The target, a radical SAM protein from Bacteroidales: MKARQPVKLHGVDVRIMNEEQAWHLNRMKMKQNIHIAWDLPRLDLTDRLKEMVRHVKPYKITCYVLIGFNSTVEQDLFRLNVLRELGITPFVIPFRDYANKRTPTQYERDLARWANRMWLFKSTSFEDYTPRKGFKCGEYLK

The starting binder, an antibody Fv: VH: QITLKESGPTLVKPTQTLTLTCTVSGFSLATSFINWIRQPPGKALEWLGVILDDGNLEYNAAFMSRLTITKDNSKNQVVLTMNNMDPVDTATYYCARLGLDPSGELKMYWGQGTLVTVSS VL: DIQMTQSPSSLSASVGDRVTITCKASQDVGGGLAWYQQKPGKAPKLLIYDDDNLQTGVPDRFSGSGYGTDFTFTISSLQPEDIATYFCQQEFGNRMTFGQGTKLEIK

Binder residues are marked HC for heavy chain or LC for light chain, and unmarked residues belong to the target. Numbering runs sequentially along each chain. All structures and effects here come from computational prediction, and none has been measured in an experiment.

The site has a hydrophobic stretch, M118, W119 and L120, flanked by basic residues. HC F33, HC L98, HC L100 and HC L106 gather around W119. On one flank, LC D50, LC D51, LC D52 and LC E91 form salt bridges among R109, R113 and R117; on the other, HC D53 pairs with K122. CDR-H2 lies against Y59, and LC F92 against F91. Each variant is made from, and compared with, the best design so far, called the template.

What does HC D53R + HC L106Y do to the starting design? The predicted effect is negative. HC R53 lies against K122 and hydrogen bonds to its backbone, but the aspartate's salt bridge is gone. HC Y106 contacts W119 as the leucine does, and LC G30 loses its backbone hydrogen bond to N116. Placing a positive charge beside a lysine is the likelier cause, though the mutations are not tested separately.

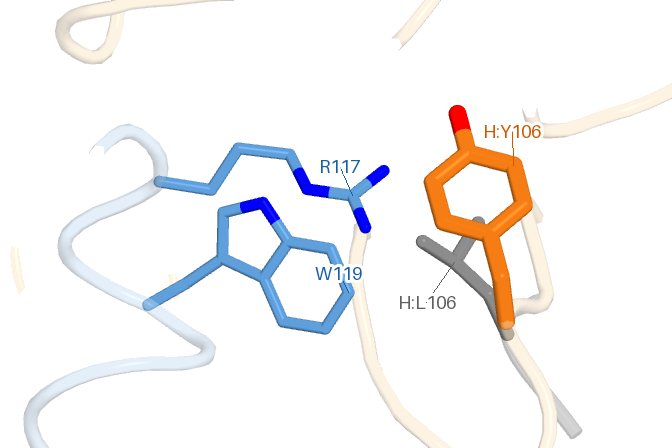
HC L106Y beside R117 and W119, with the old side chain in gray, the new one in orange and target residues in blue. Here and below, any dashes link polar atoms that lie close in one sampled model; only those that persist from model to model count as bonds in the text.

How does HC S103A + LC F92W fare? The calculation finds little difference. HC 103 only grazes T130 as either serine or alanine. The larger ring of LC W92 keeps F91 and also reaches A112 and N116. LC T56 gains a hydrogen bond to K133 while LC G30 loses its bond to N116, so gains and losses may cancel.

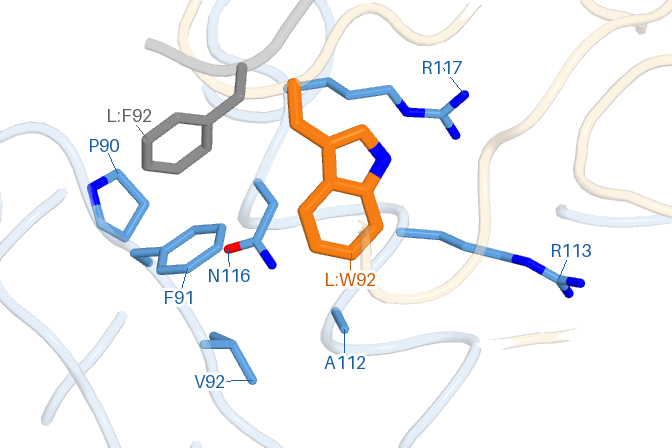
LC F92W with nearby target residues, including F91, A112 and N116.

What about HC S103R alone? It is predicted to bind about as well as the template. The serine's faint touch on T130 gives way to no lasting contact, which suggests that this position contributes little. A salt bridge appears between LC D28 and R96 without evident benefit, and the starting design remains the template.

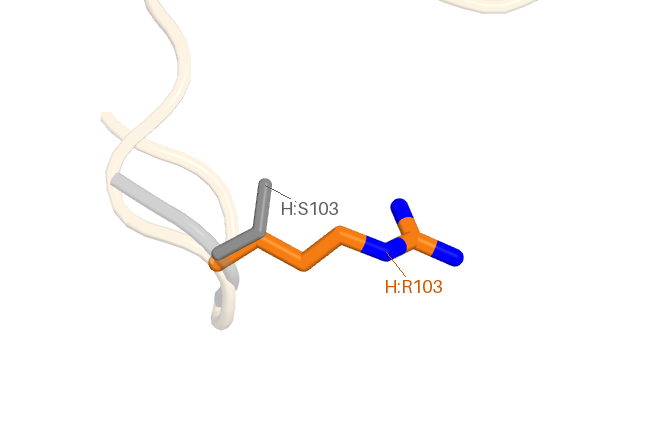
HC S103R, with no target residue near enough to be drawn.

What follows from LC G30N in CDR-L1? It is expected to help, and it becomes the template. The glycine offers a backbone hydrogen bond to N116, whereas the asparagine rests on P94 and bonds backbone to backbone with R113. LC D28 also pairs with R96, and the LC G31 backbone bonds to R117. Replacing a flexible glycine plausibly steadies the loop while adding surface against the target.

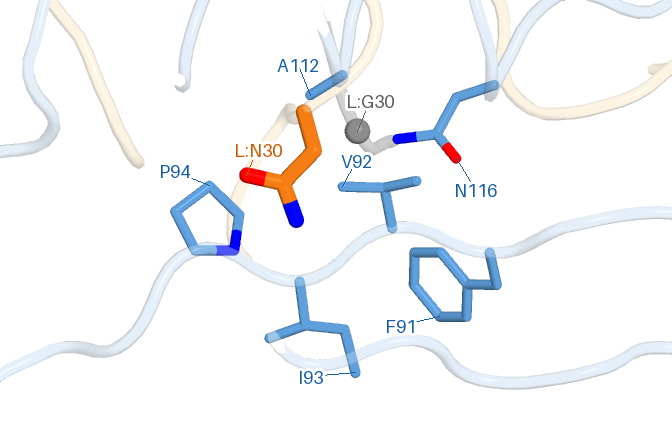
LC G30N among F91, V92, I93, P94, A112 and N116.

How does LC D50E, a longer acid in CDR-L2, compare? It is computed to be unfavorable. The glutamate keeps the aspartate's salt bridge to R117, its hydrogen bond to Y129, and its packing and backbone bond with R113. It even adds packing on R117, which also pairs with LC E91 but loses its bond to LC G31. The extra length may nudge the arginine, but the contacts do not clearly explain the result.

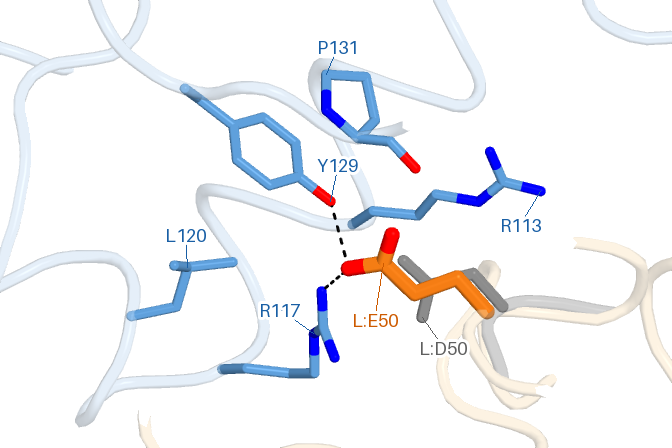
LC D50E with R113, R117, L120, Y129 and P131.

And LC D50F at the same position? The predicted effect is neutral. The salt bridge and the Y129 hydrogen bond disappear, and the ring lies against R113, Y129 and P131. Backbone bonds from CDR-L1 rearrange around R113 and R117, while CDR-L3 loses contacts with N116 and M118. Packing may be compensating for the lost polar interactions, so a charge appears dispensable here.

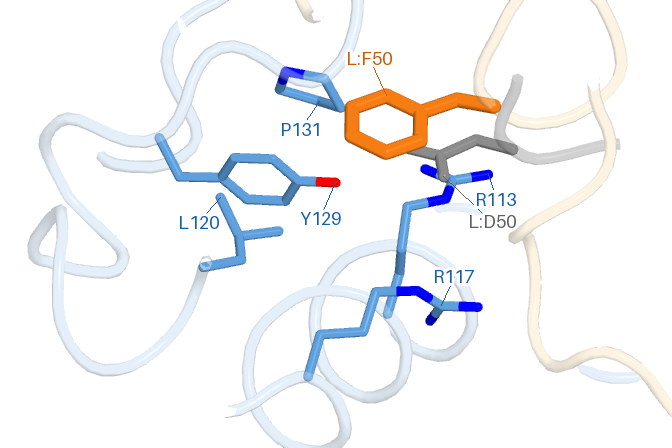
LC D50F with R113, R117, L120, Y129 and P131.

What happens with HC N56D + LC F92L? This variant is predicted to bind worse. HC 56 still meets Y59, and LC 92 still meets F91 and N116, so the contacts offer no explanation. Leucine may fit F91 less well than an aromatic ring does, or the new charge may be poorly accommodated beside Y59. Neither mutation can be singled out.

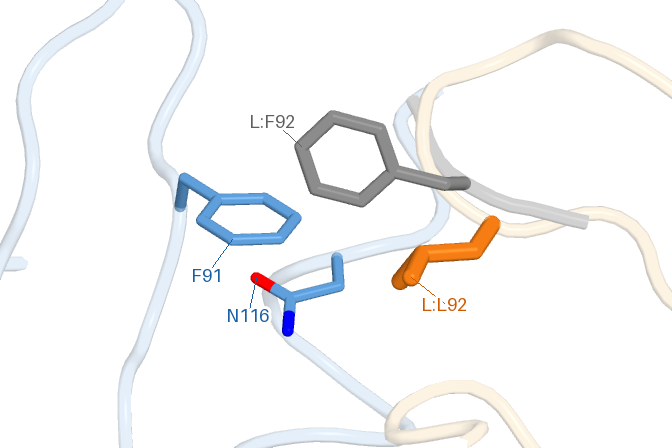
LC F92L next to F91 and N116.

What is the effect of LC N94Y in CDR-L3? The calculation favors it, and it joins LC G30N in the template. The asparagine contacts only M118, while the tyrosine spans M118 and Y59. A broad ring probably suits these largely nonpolar surfaces better than a small amide. In addition, HC E58 forms a salt bridge with K60, and the backbones of LC G93 and M118 hydrogen bond.

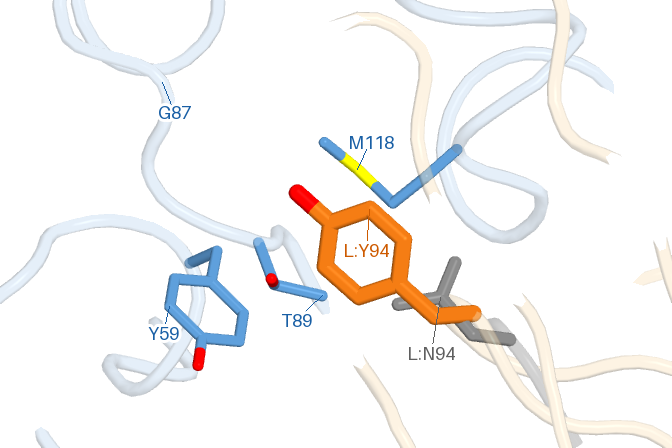
LC N94Y among Y59, G87, T89 and M118.

Where does LC D51W leave the design? Predicted binding is about the same. The aspartate's salt bridges to R109 and R113 are exchanged for packing against the same arginines, whose flat charged groups can sit well on an aromatic ring. LC Y94 gains contact with T89, and LC G31 loses its bond to R117. The trade seems even, and LC D51 stays.

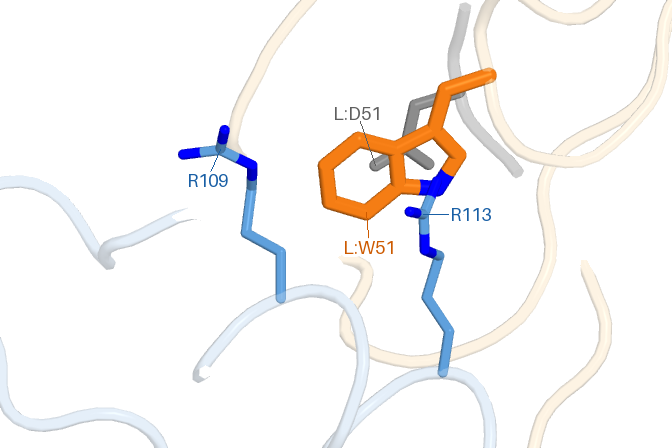
LC D51W beside R109 and R113.

How does HC L106Y + LC G32S turn out? It is computed to be neutral. HC Y106 extends the leucine's contact with W119 to R117 and L120, and LC S32 hydrogen bonds to R117 where the glycine merely brushes R113. Backbone bonds to Y59 and N116 appear, but HC L100 leaves L120, and the bonds from LC G31 to R117 and LC E91 to W119 are lost. The result fits HC D53R being the earlier liability, although the differing backgrounds prevent a firm conclusion.

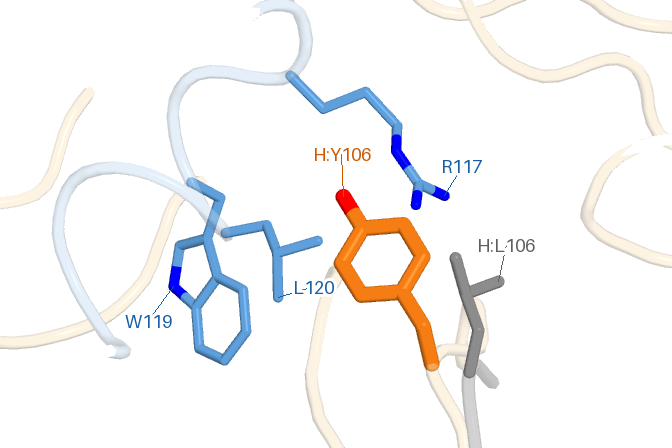
HC L106Y with R117, W119 and L120.

What comes of HC L52K + HC L100Y? The pair is expected to hurt. HC K52 gives up most of the leucine's contact with Y59, and the salt bridge from HC E58 to K60 breaks. HC Y100 keeps the leucine's partners, W119 and L120. A lysine in a loop facing K60 and K122 is a plausible cause, but a cost from the bulkier tyrosine cannot be excluded.

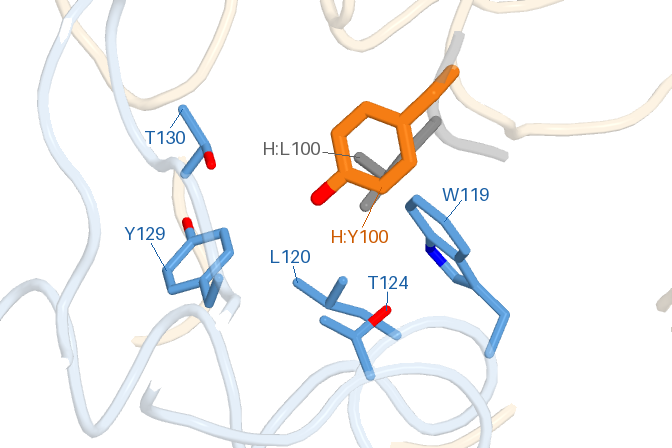
HC L100Y among W119, L120, T124, Y129 and T130.

How does the calculation treat LC F92Y? It is neither favored nor disfavored. Tyrosine rests against F91 just as phenylalanine does, and its hydroxyl finds no partner. Together with the tryptophan and leucine variants, this suggests that an aromatic ring suits the position and that its exact identity matters less.

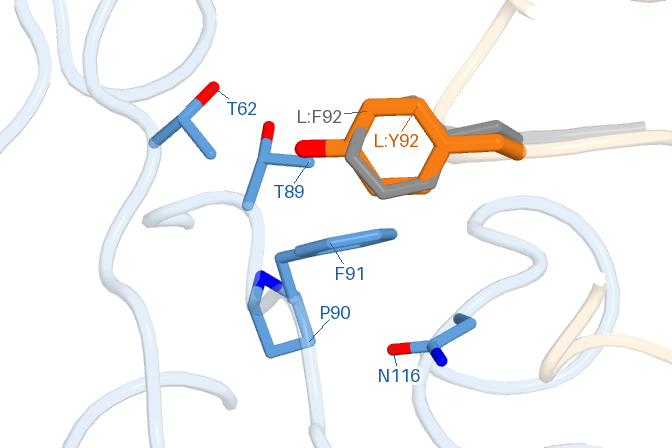
LC F92Y with T62, T89, P90, F91 and N116.

What does HC L52D + LC G31A do? The predicted effect is positive, and both mutations enter the template. HC D52 trades the leucine's packing on Y59 for a salt bridge with K122, which HC D54 now engages too. LC A31 lacks the glycine's backbone bond to R117 and only skims R113, N116 and R117, while the LC V29 backbone bonds to N116 and LC E91 settles against W119. An acidic cluster around K122 would explain the gain and agrees with the HC L52K variant, but the alanine may also contribute.

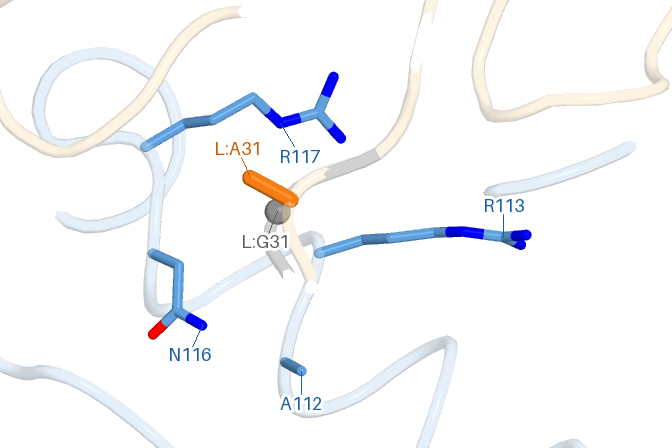
LC G31A beside A112, R113, N116 and R117.

What about HC F33P in CDR-H1? It is disfavored by the calculation. The phenylalanine covers M118, W119 and K122, whereas proline reaches only W119. LC A31 gains contact with R117, but HC E58 comes off Y59, and LC V29 and LC N30 lose their backbone bonds to N116. Lost coverage probably accounts for the result, perhaps along with proline's constraint on the backbone.

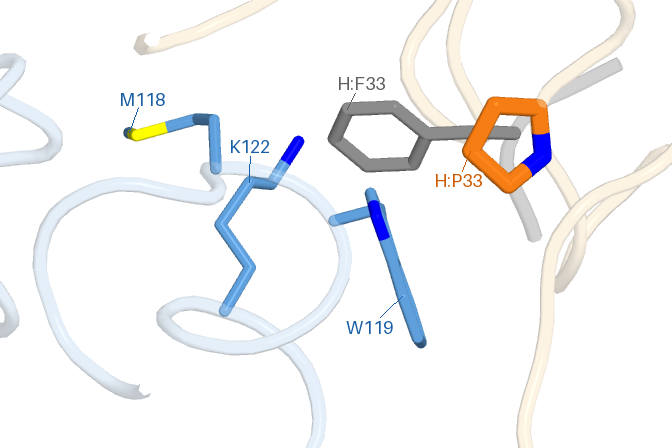
HC F33P with M118, W119 and K122.

How does LC T56D fare? Predicted binding is essentially unchanged. The threonine hydrogen bonds to K133, while the aspartate, despite its complementary charge, holds no stable contact with the target. That bond seems to be worth little, and an acid near a lysine does not guarantee a salt bridge.

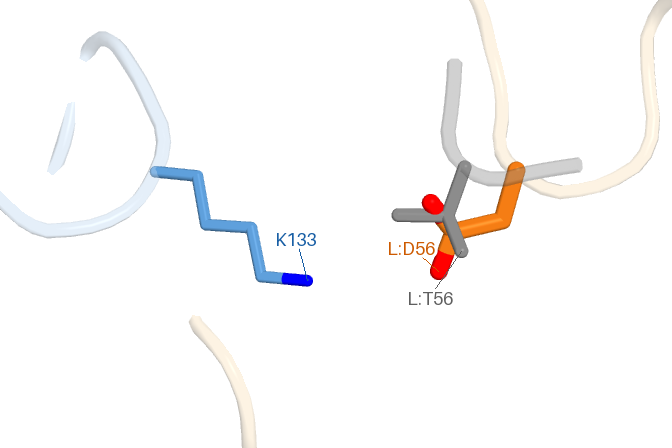
LC T56D near K133.

What results from HC L98M + HC L100P? The computed effect is negligible. HC M98 takes over the leucine's contact with W119, while HC P100 leaves W119, L120 and T124 for S123. HC L106 now reaches L120, and LC N53 meets R132, so other residues may be making up the difference. The template is kept.

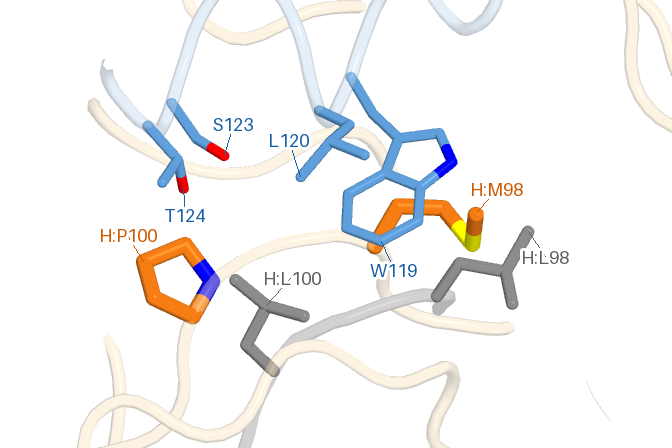
HC L98M + HC L100P with W119, L120, S123 and T124.

How does LC D50Q compare with the template? It comes out about level in the calculation. Glutamine replaces the R117 salt bridge with a hydrogen bond and packing, keeps R113 and Y129, and bonds to the backbone of P131. LC A31 gains packing, but CDR-L1 loses backbone bonds to N116, and LC E91 no longer rests on W119. Since glutamine is about as long as glutamate, length alone cannot explain the LC D50E result.

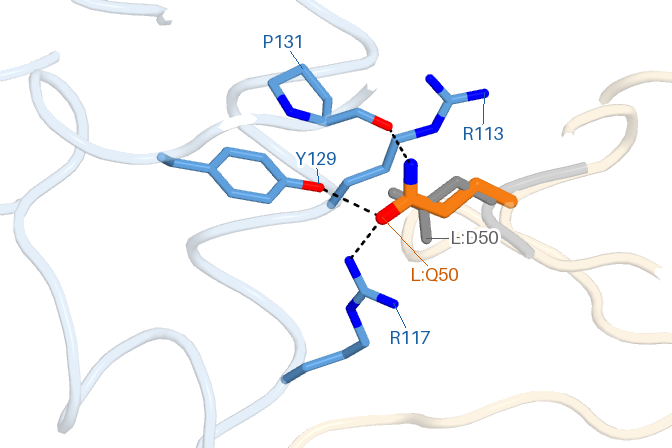
LC D50Q with R113, R117, Y129 and P131.

The best design of the series carries HC L52D + LC G30N + LC G31A + LC N94Y. It is predicted to bind far better than the start, and its interface is modelled with confidence.

Its sequence: VH: QITLKESGPTLVKPTQTLTLTCTVSGFSLATSFINWIRQPPGKALEWLGVIDDDGNLEYNAAFMSRLTITKDNSKNQVVLTMNNMDPVDTATYYCARLGLDPSGELKMYWGQGTLVTVSS VL: DIQMTQSPSSLSASVGDRVTITCKASQDVNAGLAWYQQKPGKAPKLLIYDDDNLQTGVPDRFSGSGYGTDFTFTISSLQPEDIATYFCQQEFGYRMTFGQGTKLEIK

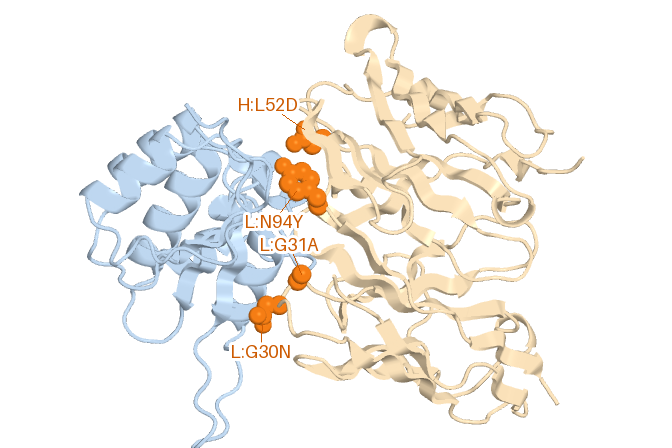
The whole final complex, with the target in pale blue, the binder in pale orange and side chains that differ from the start as orange spheres.

Against this target, the predictions favor a binder that covers the hydrophobic center and meets the basic flanks with acids. At the center, they favor a large ring at HC 33 across M118, W119 and K122, and a tyrosine at LC 94 spanning Y59 and M118. Nonpolar side chains at HC 98, HC 100 and HC 106 surround W119 and allow some variation. Phenylalanine or tyrosine, and probably tryptophan, serves at LC 92 against F91.

On the flanks, the favored design sets acids at HC 52, HC 53 and HC 54 around K122, at HC 58 against K60 and at LC 91 against R117. An asparagine at LC 30 brings packing on P94 alongside the backbone bonds of CDR-L1. Aspartates at LC 50 and LC 51 suit the arginines, although the aromatic replacements tried do about as well, as does glutamine at LC 50.

The predictions argue against proline at HC 33 and glutamate at LC 50. Less directly, because the evidence comes from paired mutations, they argue against positive charges at HC 52 or HC 53 and against HC N56D + LC F92L. The changes tried at HC 103 and LC 56 offer little, and an added contact is best judged together with whatever is lost elsewhere in the interface.